User: The target is a bacterial JAB domain-containing protein: MKDLFDYYEGEQERCGLIIDGAIFETPNVHPDPKEGFEIDAADVVRYIDQIEGIWHTHPGASSVLSGADKAYMEMWPDVSHFIVGLEGITEYKVENGVVLDANHIPR

The starting binder is a nanobody, numbered sequentially along the chain: EVQLVESGGGTVQPGGSLRLSCEVSGTGFKVYAMGWDRQAPGKQRELVATIFFRGSTKYADSVKGRFAISRDKDKNTVYLEMNNLKPEDTAVYYCDVKYFDYETEEEYDSWGQGTQVTVSS

The predicted pose of the binder on its target:
């Protein structure tokens, strides 16, 4: 997933899906895209059987999850979650309702 | 339109067991999470257990180890196995589903009319 670094650009959070090993960007439909991300539910459900991961970027910040990120991951526990930050990419997984750091890819 | 039918409630002694069922029927939507909430008299509704589309589960701390949620993928049915029941488990149990409606292109929560579980000596 080192190719996610290519999406670490601009001042707004970017987000998307990982389907069959490929990275797909989706529009960030959050009302305040500098402060958060939102993927249109239609996109998530359309690909729900194929999604391997969900990713987003933290412009100017680390790959450490926020409280909002944690809540989002808890709603979608069957996929990997990737946050792209200044220092690298952190993969999070949900096991038994608990969000855990699963992997880290340094810059 | 989503229709939910709960069953399996009743009255049991402390330490007893019950199995709740919820059948989800209708067309034009995709269910991606199913579960159970409960509401005891004079208390707020609380999450009991959820099972997600690919089988991940989440439980309230108060029921971990005693309750087990499962689903029949072919019949769009969710079950709650309740073991070692305590008086504190007395409540109306509601089936809850999260779904995406293809026509409105929106996400919704829906829940049934509830089934009573009473644990009394």
């Amino acid at each position: 997933m080192k190719d996610l670094f290519d999406y670490y650009e601009g001042e707004q959070e970017r987000c998307g899906l990982i389907i069959d090993g490929a990275i797909f960007e989706t529009p960030n439909v959050h009302p305040d895209p500098k402060e958060g991300f939102e993927i249109d539910a239609a996109d998530v459900v359309r690909y729900i059987d194929q999604i391997e991961g969900i990713w987003h970027t933290h412009p100017g910040a680390s790959s450490v999850l926020s409280g909002a990120d944690k809540a989002y991951m808890e709603m979608w526990p069957d996929v990997s979650h990737f946050i792209v930050g200044l220092e690298g990419i952190t993969e999070y997984k949900v096991e038994n309702g608990v969000v855990l750091d699963a992997n880290h890819i340094p810059r | 339109e989503v229709q939910l039918v709960e069953s399996g409630g009743g009255t049991v002694q402390p330490g007893g067991s019950l199995r709740l069922s919820c059948e989800v029927s209708g067309t034009g939507f995709k269910v991606y999470a199913m579960g159970w909430d409960r509401q005891a008299p004079g208390k707020q509704r609380e999450l009991v257990a959820t099972i997600f589309f690919r089988g991940s589960t989440k439980y309230a701390d108060s029921v971990k180890g005693r309750f087990a949620i499962s689903r029949d993928k072919d019949k769009n049915t969710v079950y709650l196995e309740m073991n070692n029941l305590k008086p504190e488990d007395t409540a109306v149990y509601y089936c809850d589903v999260k779904y995406f409606d293809y026509e409105t292109e929106e996400e919704y929560d829906s829940w049934g009319q509830g089934t009573q579980v009473t644990v009394s000596s």

All structures and outcomes here are computed, with each sequence change judged from a predicted interface rather than measured.

In the binder's CDR2, F52 rests on target M75 and P77, and F53 on target I48 and D49. Are F52W and F53Y likely to make the binder stickier?

Expert: Yes, likely stickier, and this becomes the reference. W52 keeps P77 and hydrogen-bonds to the M75 backbone, while Y53 adds a hydrogen bond to D49. Both rings probably help by offering a donor while preserving packing.

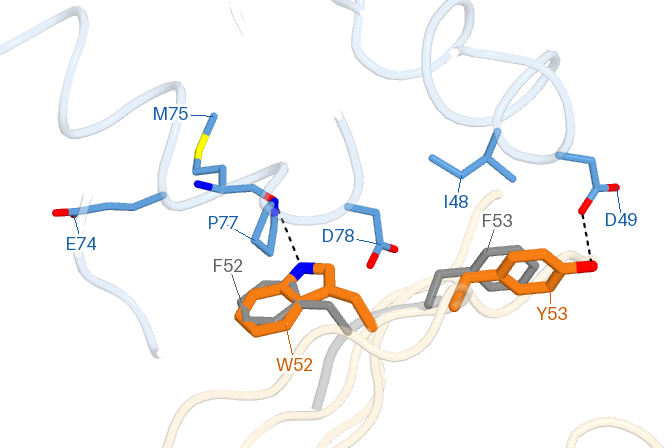
F52W and F53Y near target M75, P77, I48 and D49, with old side chains gray, new ones orange and target residues blue. Dashes in these pictures mark polar contacts in a single prediction; a bond that most other predictions lack is treated as absent in the text.

User: Also in CDR2, G55 grazes target D78, and K58 lies against target N96 and G97. Do G55F and K58F improve binding?

Expert: No, predicted binding is far worse, so the reference stays. No reliable pose emerges. Bulky rings may crowd these target loops, though either substitution could be responsible.

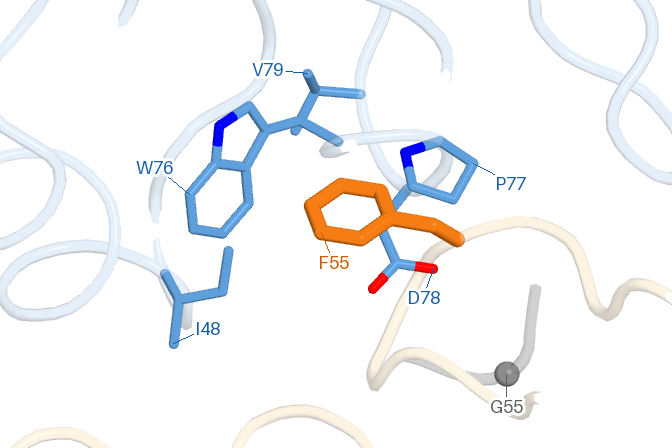
G55F near target P77 and D78, laid onto the earlier pose.

User: Binder W52 bonds to target M75, and CDR3's F100 touches target A42 and V45. Is W52F with F100Y a gain, a loss or neutral?

Expert: A predicted loss, so both are dropped. Y100 keeps the same neighbors, but F52 cannot hydrogen-bond to M75, a plausible cause.

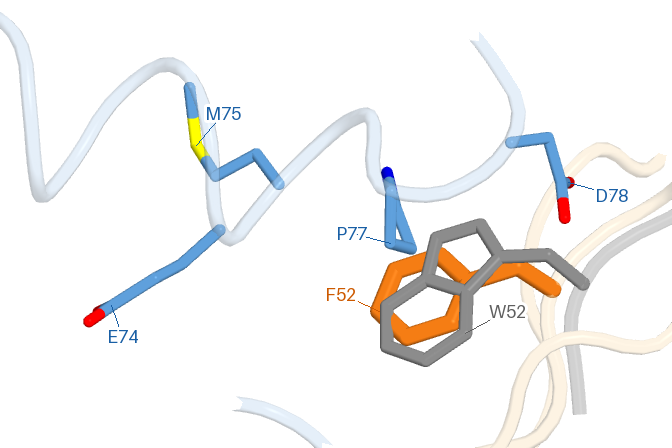
W52F beside target M75 and P77.

User: Binder Y53 contacts target I48 and D49, while T57 skims target N96 and G97. Would Y53K and T57A make it stickier?

Expert: No, likely far less sticky, and the reference holds. The model finds no convincing pose. Lysine could pair with D49, but may be a poor replacement for a ring against I48.

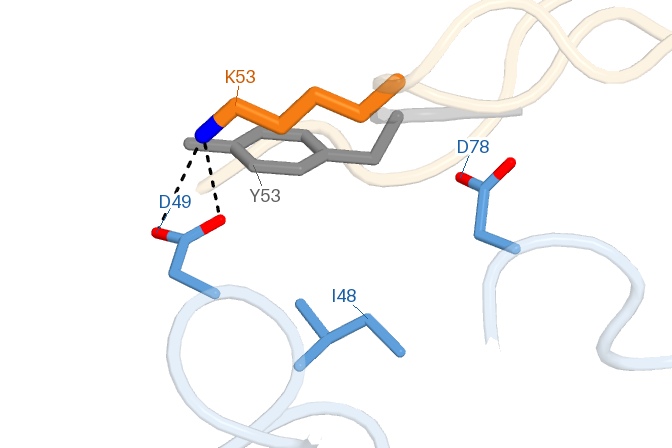
Y53K near target I48 and D49.

User: CDR1's K30 forms a salt bridge with target D49, and CDR3's E107 touches target A41. Does the binder stick better with K30L and E107I?

Expert: Yes, predicted binding improves greatly, making this the reference. L30 meets V45 and I48, and I107 sits on A41. The salt bridge and Y53's bond to D49 disappear, suggesting that covering this nonpolar patch matters more.

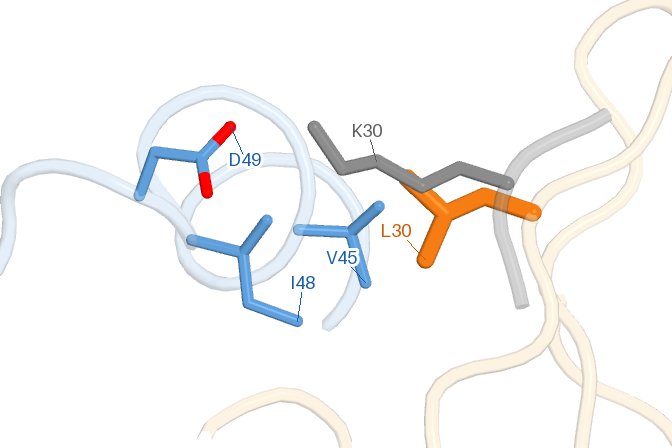
K30L near target V45, I48 and D49.

User: CDR1's Y32 leans on target W76, and G55 brushes target D78. How would you label Y32L with G55D?

Expert: A predicted gain, and both carry forward. L32 keeps W76, and D55 remains marginal. Binder Y53 regains its D49 bond, F100 reaches target A41, and Y102 reaches target V45. The smaller leucine may let the loops settle closer.

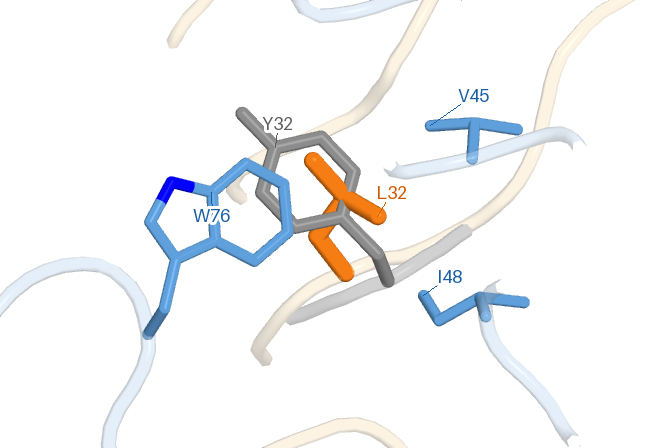
Y32L among target V45, I48 and W76.

User: CDR2's R54 hydrogen-bonds to the backbones of target I48 and I51 and holds D78. Binder F100 covers target A41, A42 and V45. Are R54Q and F100N likely to add stickiness?

Expert: No, the prediction is far less sticky, and neither is kept. No dependable pose remains. Small amides probably replace neither arginine's reach nor phenylalanine's nonpolar face.

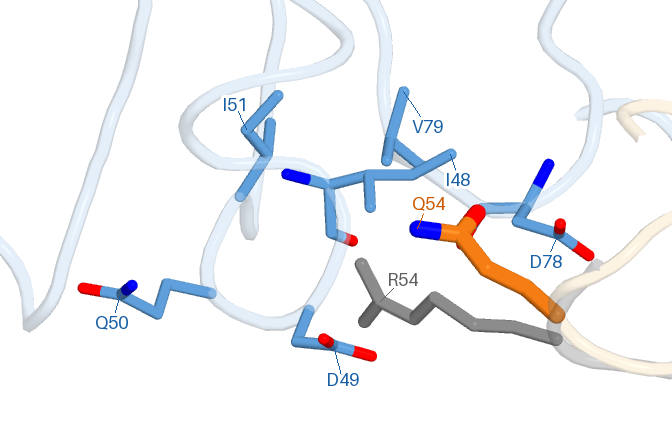
R54Q near target I48, I51 and D78, laid onto the earlier pose.

User: Beside binder F100, I107 contacts target A41 and W76. Do F100V and I107L help binding?

Expert: No, computed binding is much worse, leaving the reference in place. V100 keeps only V45, and L107 merely grazes target M75. Shape seems to matter as well as hydrophobicity.

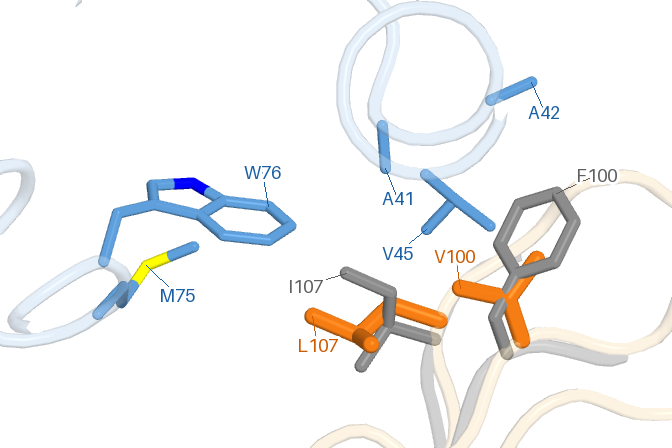
F100V and I107L near target A41, A42, V45, M75 and W76.

User: Binder Y53 sits on target I48 and D49, and F100 on the A41 to V45 helix. Gain, loss or neutral for Y53W with F100N?

Expert: A large predicted loss, so it is set aside. W53 retains I48 and the D49 bond, but N100 touches only V45, and binder L30 and Y102 lose contacts. Uncovering the helix is the likelier cause.

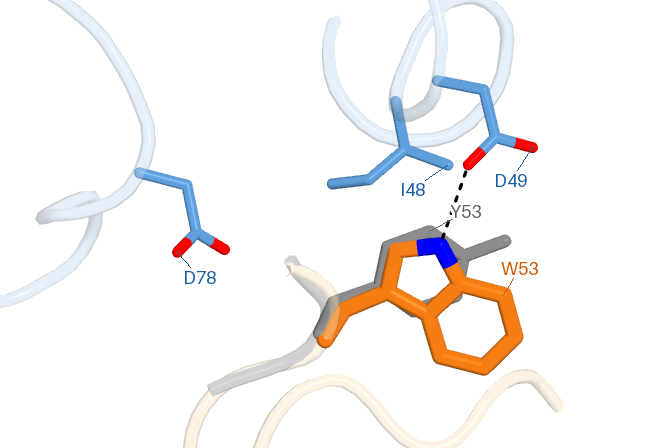
Y53W beside target I48 and D49.

User: Binder L32 touches target W76, and D55 is just within reach of target D78. Would L32A and D55T be stickier?

Expert: No, likely much less sticky, and the reference stands. T55 stays peripheral, while A32 has no lasting contact, probably being too short to reach W76.

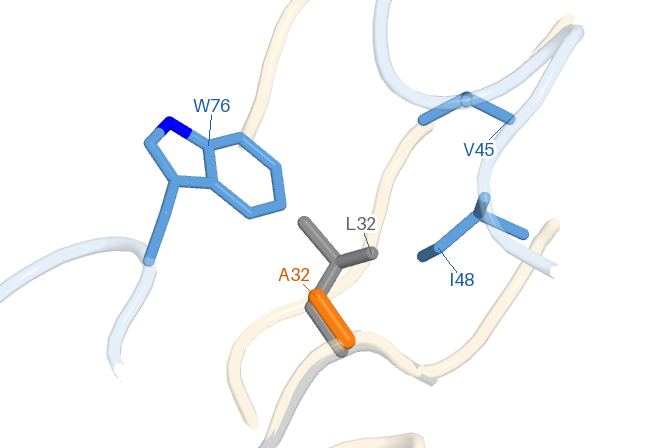
L32A near target I48 and W76.

User: Binder F100 spans target A41, A42 and V45, and Y102 also touches V45. Does F100L with Y102I bind better?

Expert: No, modelled binding is worse, and both are discarded. L100 keeps only V45, I102 loses steady contact, and binder E105 approaches the like-charged target D40. Aliphatic side chains seem to cover this helix less well.

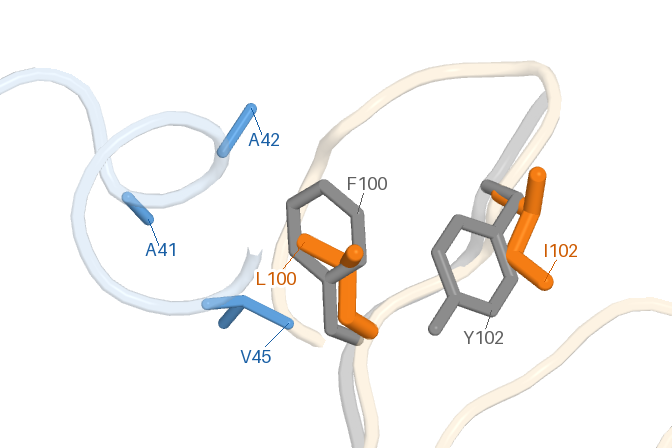
F100L and Y102I near target A41, A42 and V45.

User: CDR2's S56 hydrogen-bonds to target D78 and the P77 backbone, while T57 skims target N96 and G97. What label fits S56E with T57F?

Expert: Loss, predicted to be large, so the reference is unchanged. E56 keeps its backbone bond to D78 and gains one to N96, but loses serine's other bonds. F57 adds little. Replacing a hydroxyl with a carboxylate beside D78 is probably unfavorable.

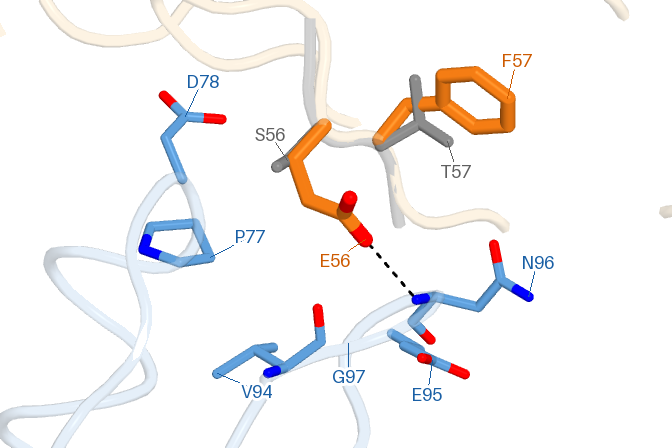
S56E and T57F near target P77, D78, N96 and G97.

User: Binder D55 hardly meets target D78, and CDR3's K98 has no stable contact. Are D55G and K98R likely to be stickier?

Expert: No, likely about unchanged, and the reference stays. G55 and R98 only brush D78 and M75, respectively. This hints that Y32L drove the earlier gain, though it was never tried alone.

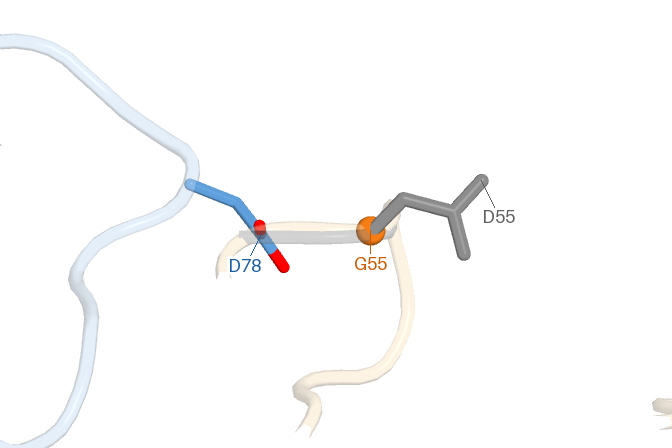
D55G beside target D78.

User: Binder L30 rests on target I48, and W52 on target M75 and P77. Do L30R and W52F strengthen binding?

Expert: No, predicted binding falls sharply, and neither is adopted. R30 touches V45 and forms a salt bridge with D49, but F52 loses M75 and binder Y53 loses D49. Again, that salt bridge appears a poor trade, although W52F may share the blame.

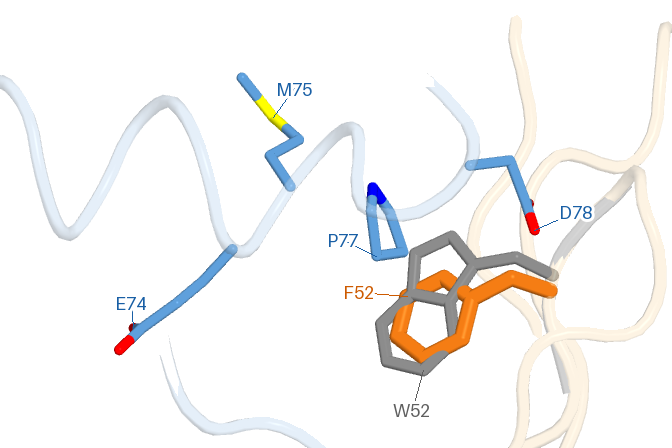
W52F near target M75 and P77.

User: Binder W52 engages target M75 and P77, and I107 target A41 and W76. How does W52N with I107V rate?

Expert: A large predicted loss, so the reference remains. No trustworthy pose is found. Both side chains shrink, presumably giving up too much packing.

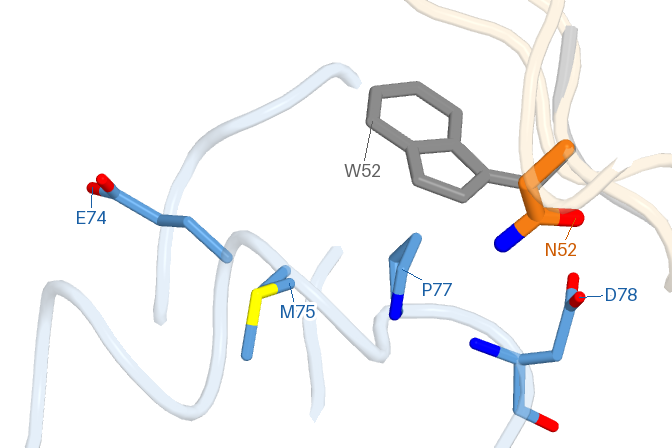
W52N near target M75 and P77, laid onto the earlier pose.

User: Binder Y53 contacts target I48 and D49, and Y59's backbone bonds to target N96. Would Y53H and Y59Q make it stickier?

Expert: No, likely much the same, so the reference is retained. H53 preserves I48 and the D49 bond, and Q59 keeps the backbone bond, which needs no particular side chain. Binder K73 also gains a salt bridge with D49.

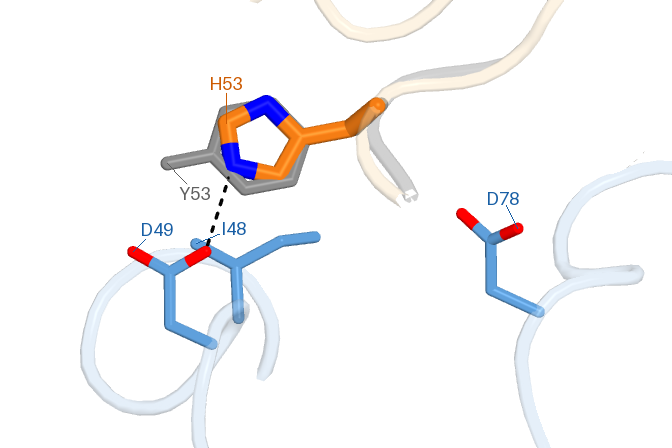
Y53H beside target I48 and D49.

User: Which design is best overall, and what does this target want?

Expert: The sixth trial's design, carrying K30L, Y32L, F52W, F53Y, G55D and E107I, is predicted to bind far better than the start: EVQLVESGGGTVQPGGSLRLSCEVSGTGFLVLAMGWDRQAPGKQRELVATIWYRDSTKYADSVKGRFAISRDKDKNTVYLEMNNLKPEDTAVYYCDVKYFDYETEEIYDSWGQGTQVTVSS

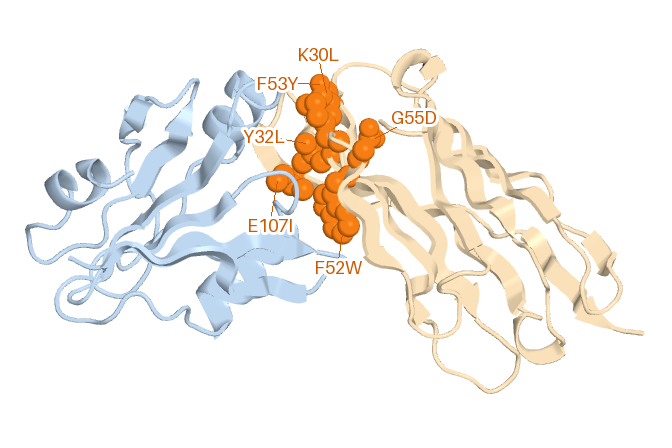
The final complex, with the target pale blue, the binder pale orange and changed side chains as orange spheres.

The predictions favor nonpolar cover for target A41, A42, V45, I48 and W76, supplied by binder L30, L32, F100, Y102 and I107. Along the target's loops, they favor W52 at M75 and P77, a hydrogen-bonding ring such as tyrosine or histidine at 53, R54 reaching the I48 and I51 backbones, and a small hydroxyl at 56 beside D78. Binder positions 59 and 98 look more tolerant, and 55 accepts glycine or aspartate.

Because substitutions came in pairs, these individual roles are inferred. The predictions argue against charges at 30 and 107, an acid at 56, phenylalanines at 55 and 58 together, and shrinking L32, W52 or F100.